A minibinder against a Bacillaceae plasmid replication-relaxation protein

The binder covers an exposed strand edge of the target, a Bacillaceae protein involved in plasmid replication-relaxation, together with the neighboring loops. This surface offers backbone hydrogen-bonding groups, nonpolar side chains and several lysines and arginines. The 65-residue binder lays its first strand along the edge, while its third strand and a loop face the adjoining surface. All structures and outcomes here are computed predictions, not measurements.

Target sequence: MEEYLNVYKDGENIYYLNSKGREAVNCLKVRKKTTTIEHYLMRNYLYITLGCPANWRNEIQIINGKDKDKIICRTDALIDNSGAYTIIEVDNEQKMNENIKKIDRYRELIKRKAFGRFASVPKFIWITKTEYRRNELLKASEGLNVTVYLLSDFKNRGK

Starting binder: DDEYEYTIIYPRDQKPVSEEELEKAAEEAIKKRKEERRRRGLEDDDEPLKFSINGFIVYVRRKRR

This is the structural model for those sequences.
Amino acid sequence: MEEYLNVYKDGENIYYLNSKGREAVNCLKVRKKTTTIEHYLMRNYLYITLGCPANWRNEIQIINGKDKDKIICRTDALIDNSGAYTIIEVDNEQKMNENIKKIDRYRELIKRKAFGRFASVPKFIWITKTEYRRNELLKASEGLNVTVYLLSDFKNRGK
Amino acid sequence: DDEYEYTIIYPRDQKPVSEEELEKAAEEAIKKRKEERRRRGLEDDDEPLKFSINGFIVYVRRKRR
């Protein structure tokens, strides 16, 4: 998939306002902006599919510990149901090893009981682009409460 | 005197609360909880105390020794 085509196919093409005569700097800016928009579109599909929850918050950071023991997890979104958390992650075109490292950080937060009234483990919802990536995320998340959607699930590919 | 362990949940684009503000708010919140539990005849518990400061959600507990 070409990086800007999802936004492009939706009839919006703000990334082509730069002349093609602008070199790699403008191309890099346009490409980065296209990837960012696709990331937000994938997150929005989840938000809508989940019923537009009022307790949904975008771009939440979770920090536990200090110095060498510090863990920082940056969620794409978090649903806070009175301390029962659902963590939303979007996997657009990230390296899978980075996703696995993030999952390991979440495992450590759970082990530390960092989420307070912790009889409940957070739920995790991912959205990704391919069946291969879904299978890798599920494999890395074994034992966690994880659901992984494909982007095609939201484009009404109900097969 | 007692060391605390924190979990902080907050919007990614905001500056973190300083450690000094966090510790002061935590001590006040813990004192209030102890007083409320004492008035109700309840024992202290080790559950993390949830409070907010500047819109940040904080969980605090004493470290085990």
């Amino acid at each position: 998939m070409e990086e800007y085509l999802n936004v492009y196919k939706d009839g919006e093409n703000i990334y082509y306002l730069n002349s093609k005569g602008r070199e790699a700097v403008n191309c890099l800016k346009v490409r980065k902006k296209t990837t960012t928009i696709e990331h937000y579109l994938m997150r929005n599909y989840l938000y809508i599919t989940l019923g537009c929850p009022a307790n949904w918050r975008n771009e939440i950071q979770i920090i536990n510990g200090k110095d060498k023991d510090k863990i920082i997890c940056r969620t794409d979104a978090l649903i806070d149901n009175s301390g029962a958390y659902t963590i939303i992650e979007v996997d657009n075109e990230q390296k899978m090893n980075e996703n696995i490292k993030k999952i390991d950080r979440y495992r450590e937060l759970i082990k530390r009981k960092a989420f307070g009234r912790f009889a409940s483990v957070p739920k995790f919802i991912w959205i990704t682009k391919t069946e291969y990536r879904r299978n890798e995320l599920l494999k890395a998340s074994e034992g966690l409460n994880v659901t992984v959607y494909l982007l095609s699930d939201f484009k009404n590919r109900g097969k | 005197d007692d060391e605390y362990e924190y979990t902080i949940i907050y919007p990614r684009d905001q500056k973190p609360v300083s450690e000094e503000e966090l510790e002061k708010a935590a001590e006040e919140a813990i004192k209030k909880r102890k007083e409320e539990r004492r008035r109700r005849g309840l024992e202290d518990d080790d559950e993390p105390l949830k409070f907010s400061i500047n819109g940040f959600i904080v969980y605090v507990r004493r470290k085990r020794r």

Each trial mutates the incumbent, meaning the best design so far, and is compared with it. Mutations are always in the binder, and target residues are identified as such.

Trial 1. With Y6I and R12I, the complex is predicted to weaken greatly. Y6, in the first strand, hydrogen-bonds through its backbone to target N64 and G65. R12, in the loop that follows, forms a salt bridge with target E59 but lies near the like-charged target R74. The variant cannot be placed reliably, so neither isoleucine can be judged separately. The starting design stays.

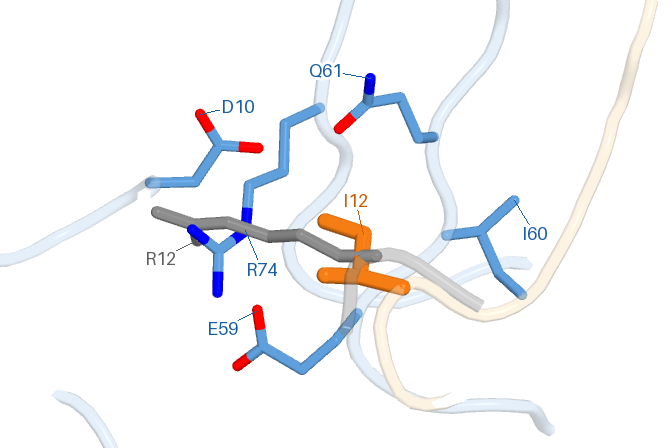
R12I near target D10, E59, I60, Q61 and R74, with the old side chain gray, the new one orange and target residues blue. Here and below, any dashes link polar atoms that lie close in one sampled model; only those that persist from model to model count as bonds in the text.

Trial 2. Against the incumbent, P11A and E47D are predicted to make a much poorer binder. At the end of the first strand, alanine only grazes target R57, E59 and I60, much as proline does. D47, in a loop, gains a salt bridge with target R117. These contacts do not explain the loss, though removing proline's backbone constraint may contribute. Both mutations are dropped.

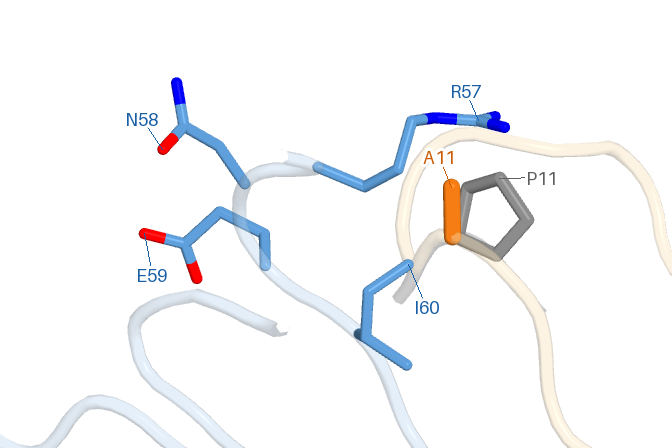
P11A beside target R57, N58, E59 and I60.

Trial 3. D1S and Y10F together are predicted to enhance affinity for the target. The previously unengaged N-terminal residue gains a backbone hydrogen bond to target K66. F10 gives up tyrosine's side-chain hydrogen bond to target Q61 but keeps the backbone pairing and rests against target Q61 and I63. The hydroxyl thus seems dispensable, although the gain cannot be assigned to either mutation. Both are carried forward.

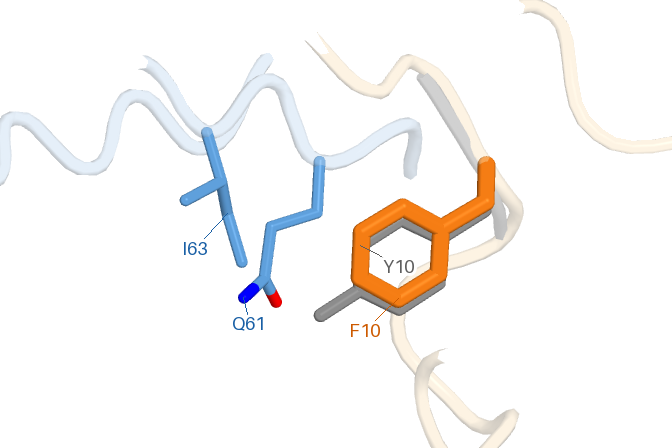
Y10F beside target Q61 and I63.

Trial 4. E19N and R64V send predicted binding sharply down, and no dependable complex emerges. E19, in the helix, loses the charge behind its salt bridge with target K66. Replacing R64, near the C-terminus, removes a positive charge close to target K113, which would ordinarily help. The lost salt bridge is therefore a plausible but unisolated cause. The incumbent stands.

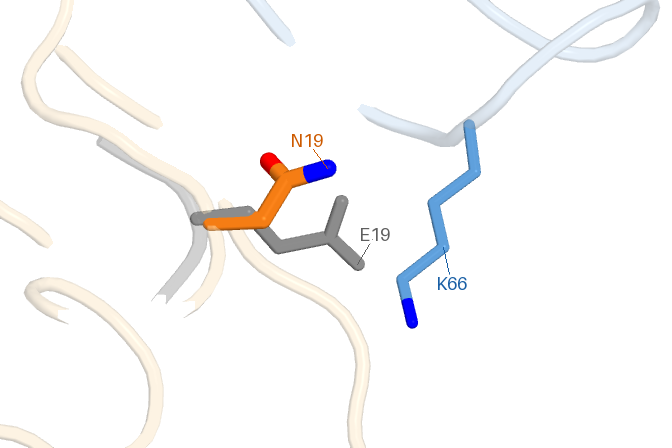
E19N and target K66.

Trial 5. Owing to F10Y and Y59K, the modelled complex weakens greatly, and its arrangement becomes uncertain. Position 10 merely regains its starting tyrosine, so suspicion falls on Y59K in the third strand. Y59 hydrogen-bonds to target Y85 and lies against target Y85 and F115. A flexible, charged lysine is probably a poor substitute in this aromatic patch. Neither mutation is kept.

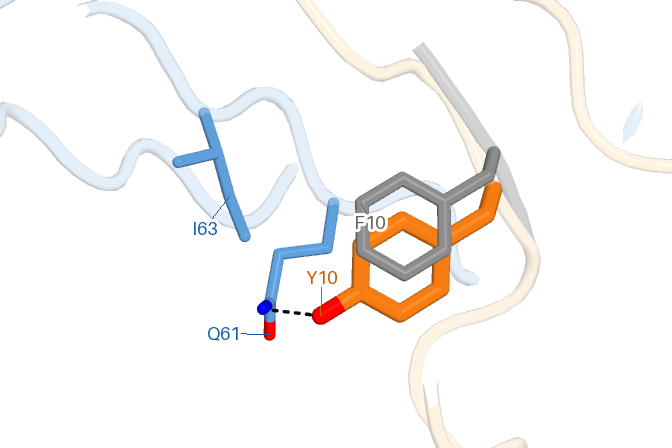
F10Y beside target Q61 and I63.

Trial 6. I9T and E47L are expected to leave the design a far poorer binder, with no settled position on the target. I9 sits against target I62, Y85 and F115, a largely nonpolar site for which threonine is smaller and more polar. E47 touches target R117 and hydrogen-bonds to its backbone, a bond that a leucine side chain cannot make. Either change could be responsible, and both are discarded.

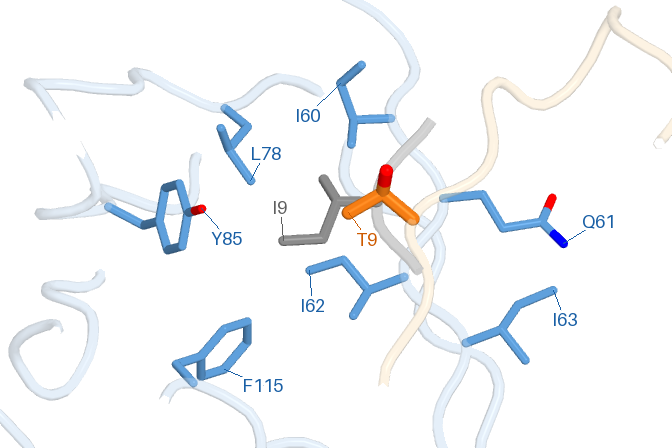
I9T, with the variant laid onto the earlier design's pose, among target I60, Q61, I62, I63, L78, Y85 and F115.

Trial 7. Y6R and R12N are predicted to reduce affinity substantially. R6 keeps the backbone bonds but brings positive charge near target K66. N12 exchanges the salt bridge for hydrogen bonds with target E59 and Q61. Elsewhere, P11 gains contact with target I60, but the links from E5 to target N64, I9 to target F115 and E19 to target K66 disappear. The new polar contacts apparently fail to compensate, and the incumbent remains.

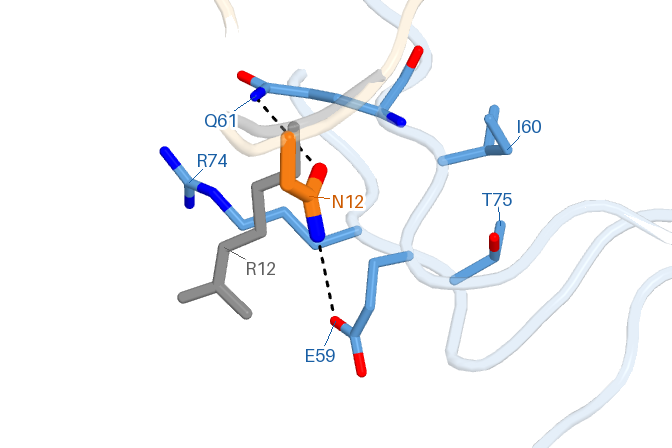
R12N among target E59, I60, Q61, R74 and T75.

Trial 8. E23L and K50R leave predicted binding essentially flat. In the incumbent, helix position 23 has no persistent target contact, and leucine adds none. In the second strand, K50 only brushes the target, whereas R50 forms a salt bridge with target D80 and touches target F118. The added contacts bring no net benefit, and the pair is not adopted.

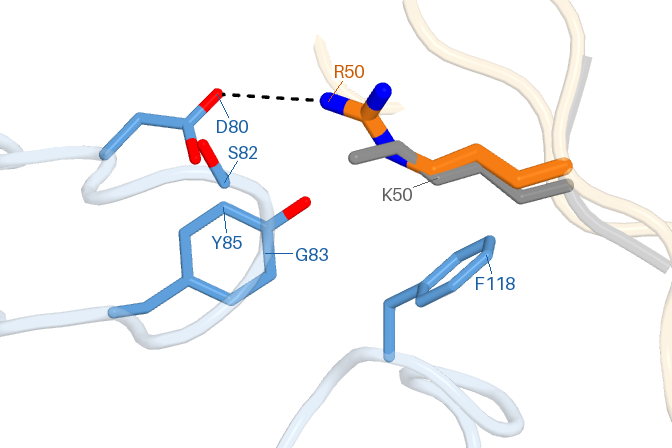
K50R near target D80, S82, G83, Y85 and F118.

Trial 9. With T7Y and E47V, the complex is predicted to weaken severely, and no reliable binding mode is found. T7, in the first strand, hydrogen-bonds to target N64 and to the backbone of target A114, against which it also rests. Tyrosine may be too bulky to reproduce this close fit. Valine also removes the carboxylate that E47 presents to target R117, so the causes are confounded. Both are rejected.

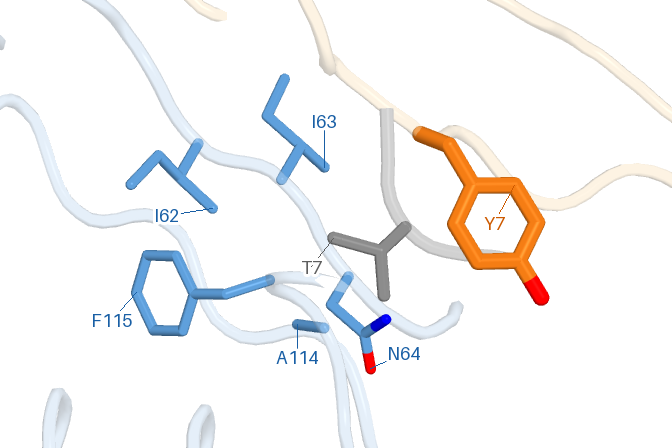
T7Y among target I62, I63, N64, A114 and F115.

Trial 10. Relative to the incumbent, I8W and P48L yield a much poorer predicted binder. W8 keeps its backbone pairing with target I63 and adds side-chain contact, while L48 touches target G116 as proline does. However, Y6 loses its bond to target G65, E47 loses its bond to target R117, and E19 switches from target K66 to K70. The larger side chains may displace their neighbors. Neither is retained.

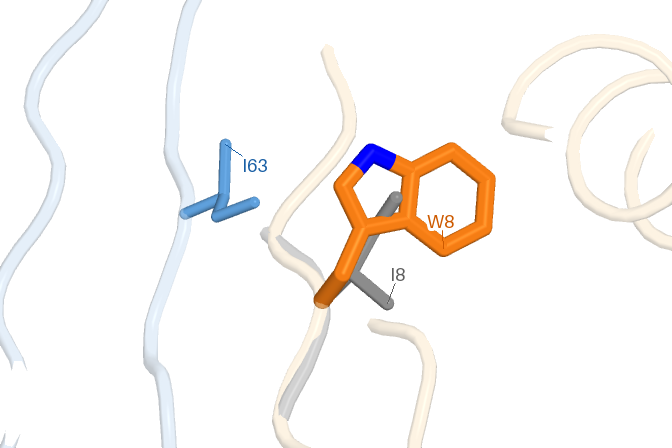
I8W beside target I63.

Trial 11. Y6T and R12N are predicted to lower affinity markedly, leaving the binder without a credible placement. Threonine removes the aromatic ring where the binder's backbone meets target N64 and G65, and asparagine cannot form R12's salt bridge with target E59. As in trials 1 and 7, positions 6 and 12 change together and cannot be separated. The incumbent is unchanged.

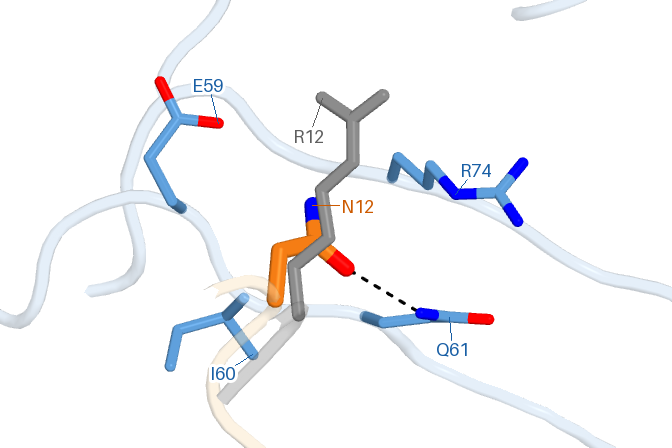
R12N near target E59, I60, Q61 and R74.

Trial 12. Y59I and R61D, both in the third strand, bring predicted binding down. I59 still meets target F115 but loses the hydrogen bond and contact with target Y85. D61 forms a salt bridge with target R117 in place of arginine's hydrogen bonds to the backbone of target R112 and K113. The loop at binder positions 46 to 48 rearranges its contacts, and I9 loses touch with target F115. Charge matching seems insufficient to replace the original fit, and both mutations are dropped.

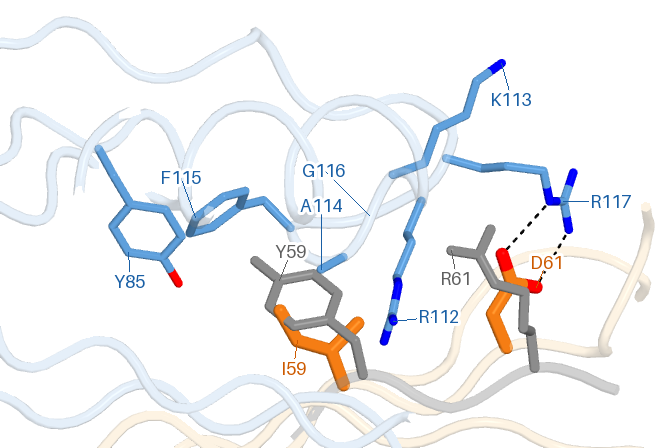
Y59I and R61D near target Y85 and residues R112 through R117.

Trial 13. Owing to D2N and R12I, the complex is predicted to strengthen. N2, like aspartate, only skims target K66. I12 gives up the salt bridge with target E59 but also removes the like charge near target R74. It nestles against target E59, I60, Q61 and R74, and both it and P11 gain backbone hydrogen bonds to target Q61, plausibly extending the strand pairing. D2N may share the credit, but the result points to Y6I as the likelier problem in trial 1. Both mutations enter the incumbent.

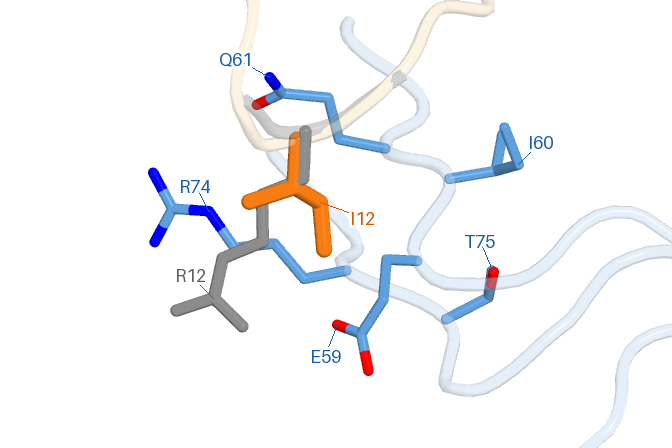
R12I among target E59, I60, Q61, R74 and T75.

Trial 14. Y6F and P11A are predicted to leave the design a far poorer binder. F6 preserves the backbone bonds to target N64 and G65. A11, however, loses proline's contact with target I60 and its backbone bond to target Q61, and I12 loses the same interactions. Q14 gains a hydrogen bond to target R57, but the end of the strand appears to loosen. Neither mutation is kept.

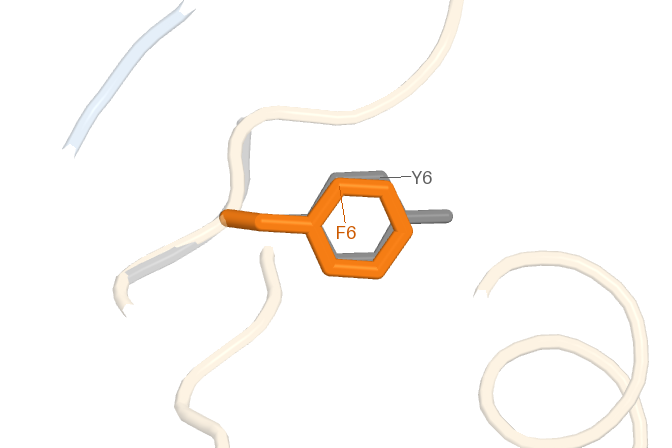
Y6F, with no target residue close enough to be drawn.

Trial 15. P11A and E35A, compared with the incumbent, are predicted to reduce affinity greatly. Helix position 35 makes no lasting target contact with either side chain. A11 and I12 again lose their hold on target I60 and Q61, while Q14 again reaches target R57. Large losses with different partner mutations implicate P11A, perhaps because proline sets the backbone shape here. The incumbent stands.

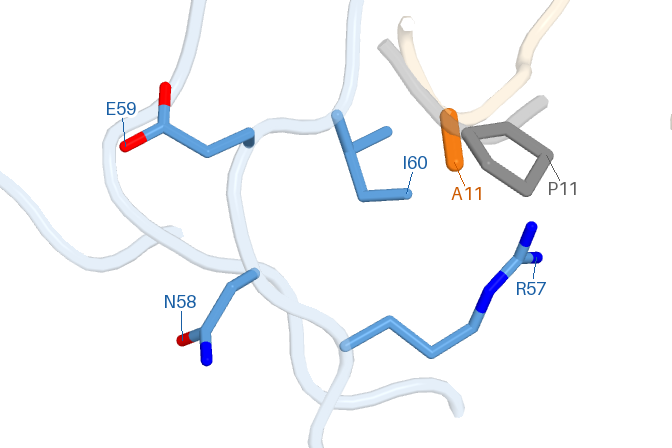
P11A, with the old binder laid onto the new pose, beside target R57, N58, E59 and I60.

Trial 16. With Y59E and R61K, predicted binding falls steeply and the complex cannot be modelled with confidence. Glutamate puts a charge where the tyrosine ring meets target Y85 and F115. Lysine keeps the positive charge at binder position 61 but lacks the guanidinium group that probably makes the bond to the backbone of target R112. Either could contribute, and both are discarded.

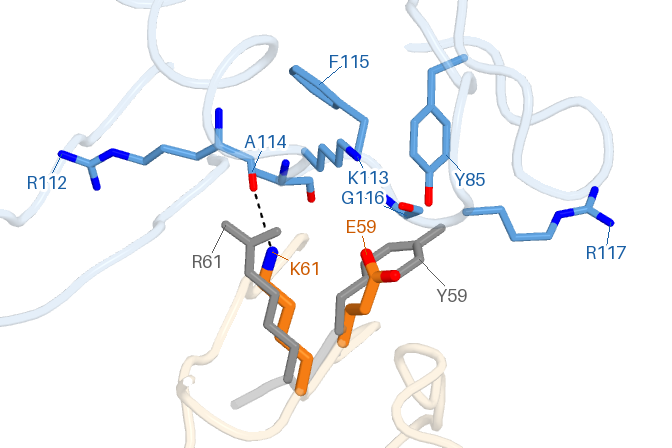
Y59E and R61K near target Y85 and residues R112 through R117.

Trial 17. I12M and P48G weaken the computed complex. M12 touches the same target residues as isoleucine, but the backbone bonds from positions 11 and 12 to target Q61 vanish. G48 loses contact with target G116, while T7 gains contact with target F115. Both replacements add flexibility, which may cost these loops their fit. Neither is adopted.

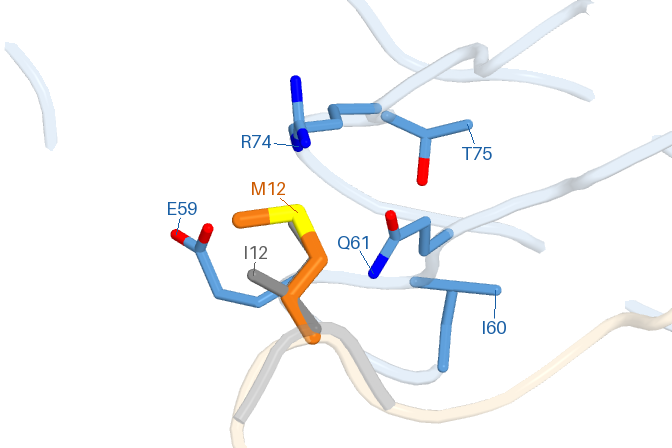
I12M among target E59, I60, Q61, R74 and T75.

Trial 18. Against the incumbent, E3K and V17P are predicted to make a better binder. Both positions lie in loops and have no steady target contact before or after, so contacts do not explain the gain. Proline might stiffen the approach to the helix, or the charge reversal might act indirectly. Both are carried forward.

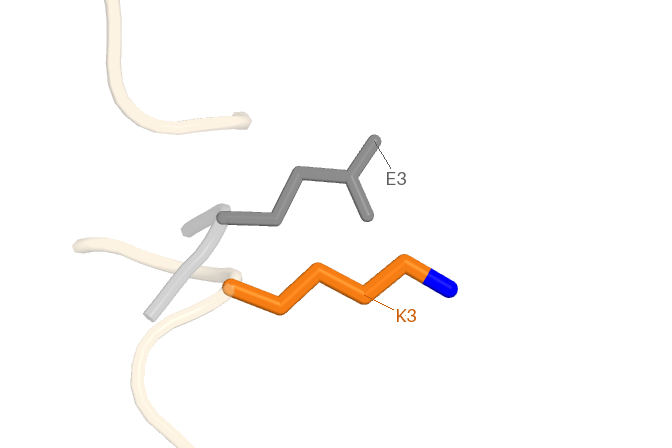
E3K, with no target residue close enough to be drawn.

Trial 19. E19F and E47P are predicted to reduce affinity sharply. F19 lies against target K66 but cannot form a salt bridge. P47 loses glutamate's contacts with target G116 and R117, and R61 loses its bond to the backbone of target K113. The variant appears to give up polar anchors on both flanks of the paired strand, and it is rejected.

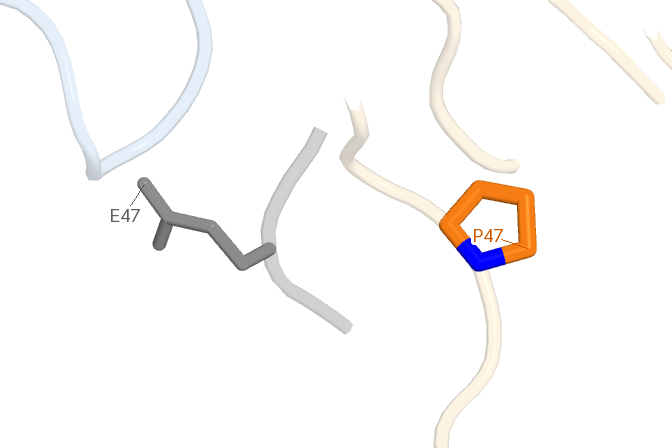
E47P, with the old binder laid onto the new pose and no target residue close enough to be drawn.

The best design is that of trial 18, carrying D1S, D2N, E3K, Y10F, R12I and V17P. It is predicted to bind far better than the start, with a confidently modelled interface.

Final binder: SNKYEYTIIFPIDQKPPSEEELEKAAEEAIKKRKEERRRRGLEDDDEPLKFSINGFIVYVRRKRR

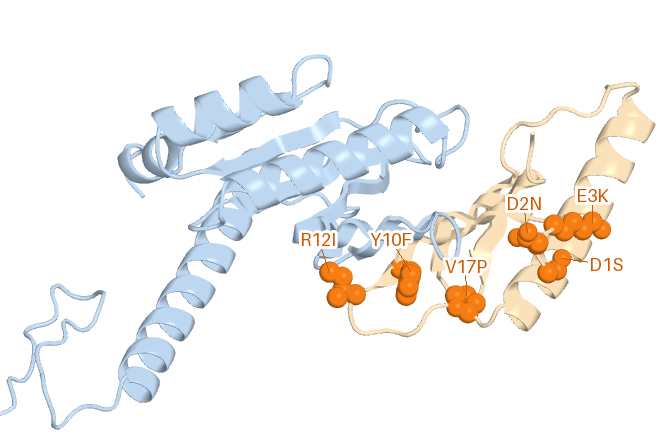
The final complex, with the target pale blue, the binder pale orange and the side chains that differ from the start shown as orange spheres.

The predictions favor a binder whose positions 6 to 12 pair, backbone to backbone, with target E59 through G65. Along this stretch they favor a small hydrogen-bonding residue at 7, nonpolar I9 against target I62, Y85 and F115, an aromatic ring at 10, proline at 11 and branched, uncharged isoleucine at 12. Y6 and I8 are best left alone, although their side-chain roles are unresolved. On the flanks, the preferred arrangement has Y59 against target Y85 and F115, R61 reaching the backbone of target R112 and K113, E47 and P48 at target G116 and R117, and E19 near target K66. Every predicted gain also removes an acidic residue from the binder's N-terminus, for reasons the contacts leave unclear.

Because the mutations come in pairs, these preferences remain inferences. The predictions argue against alanine at 11, charge at 59, extra bulk at 7 or 8, and replacing E19 or E47. They also caution against trading backbone hydrogen bonds for a new salt bridge or a larger side-chain contact.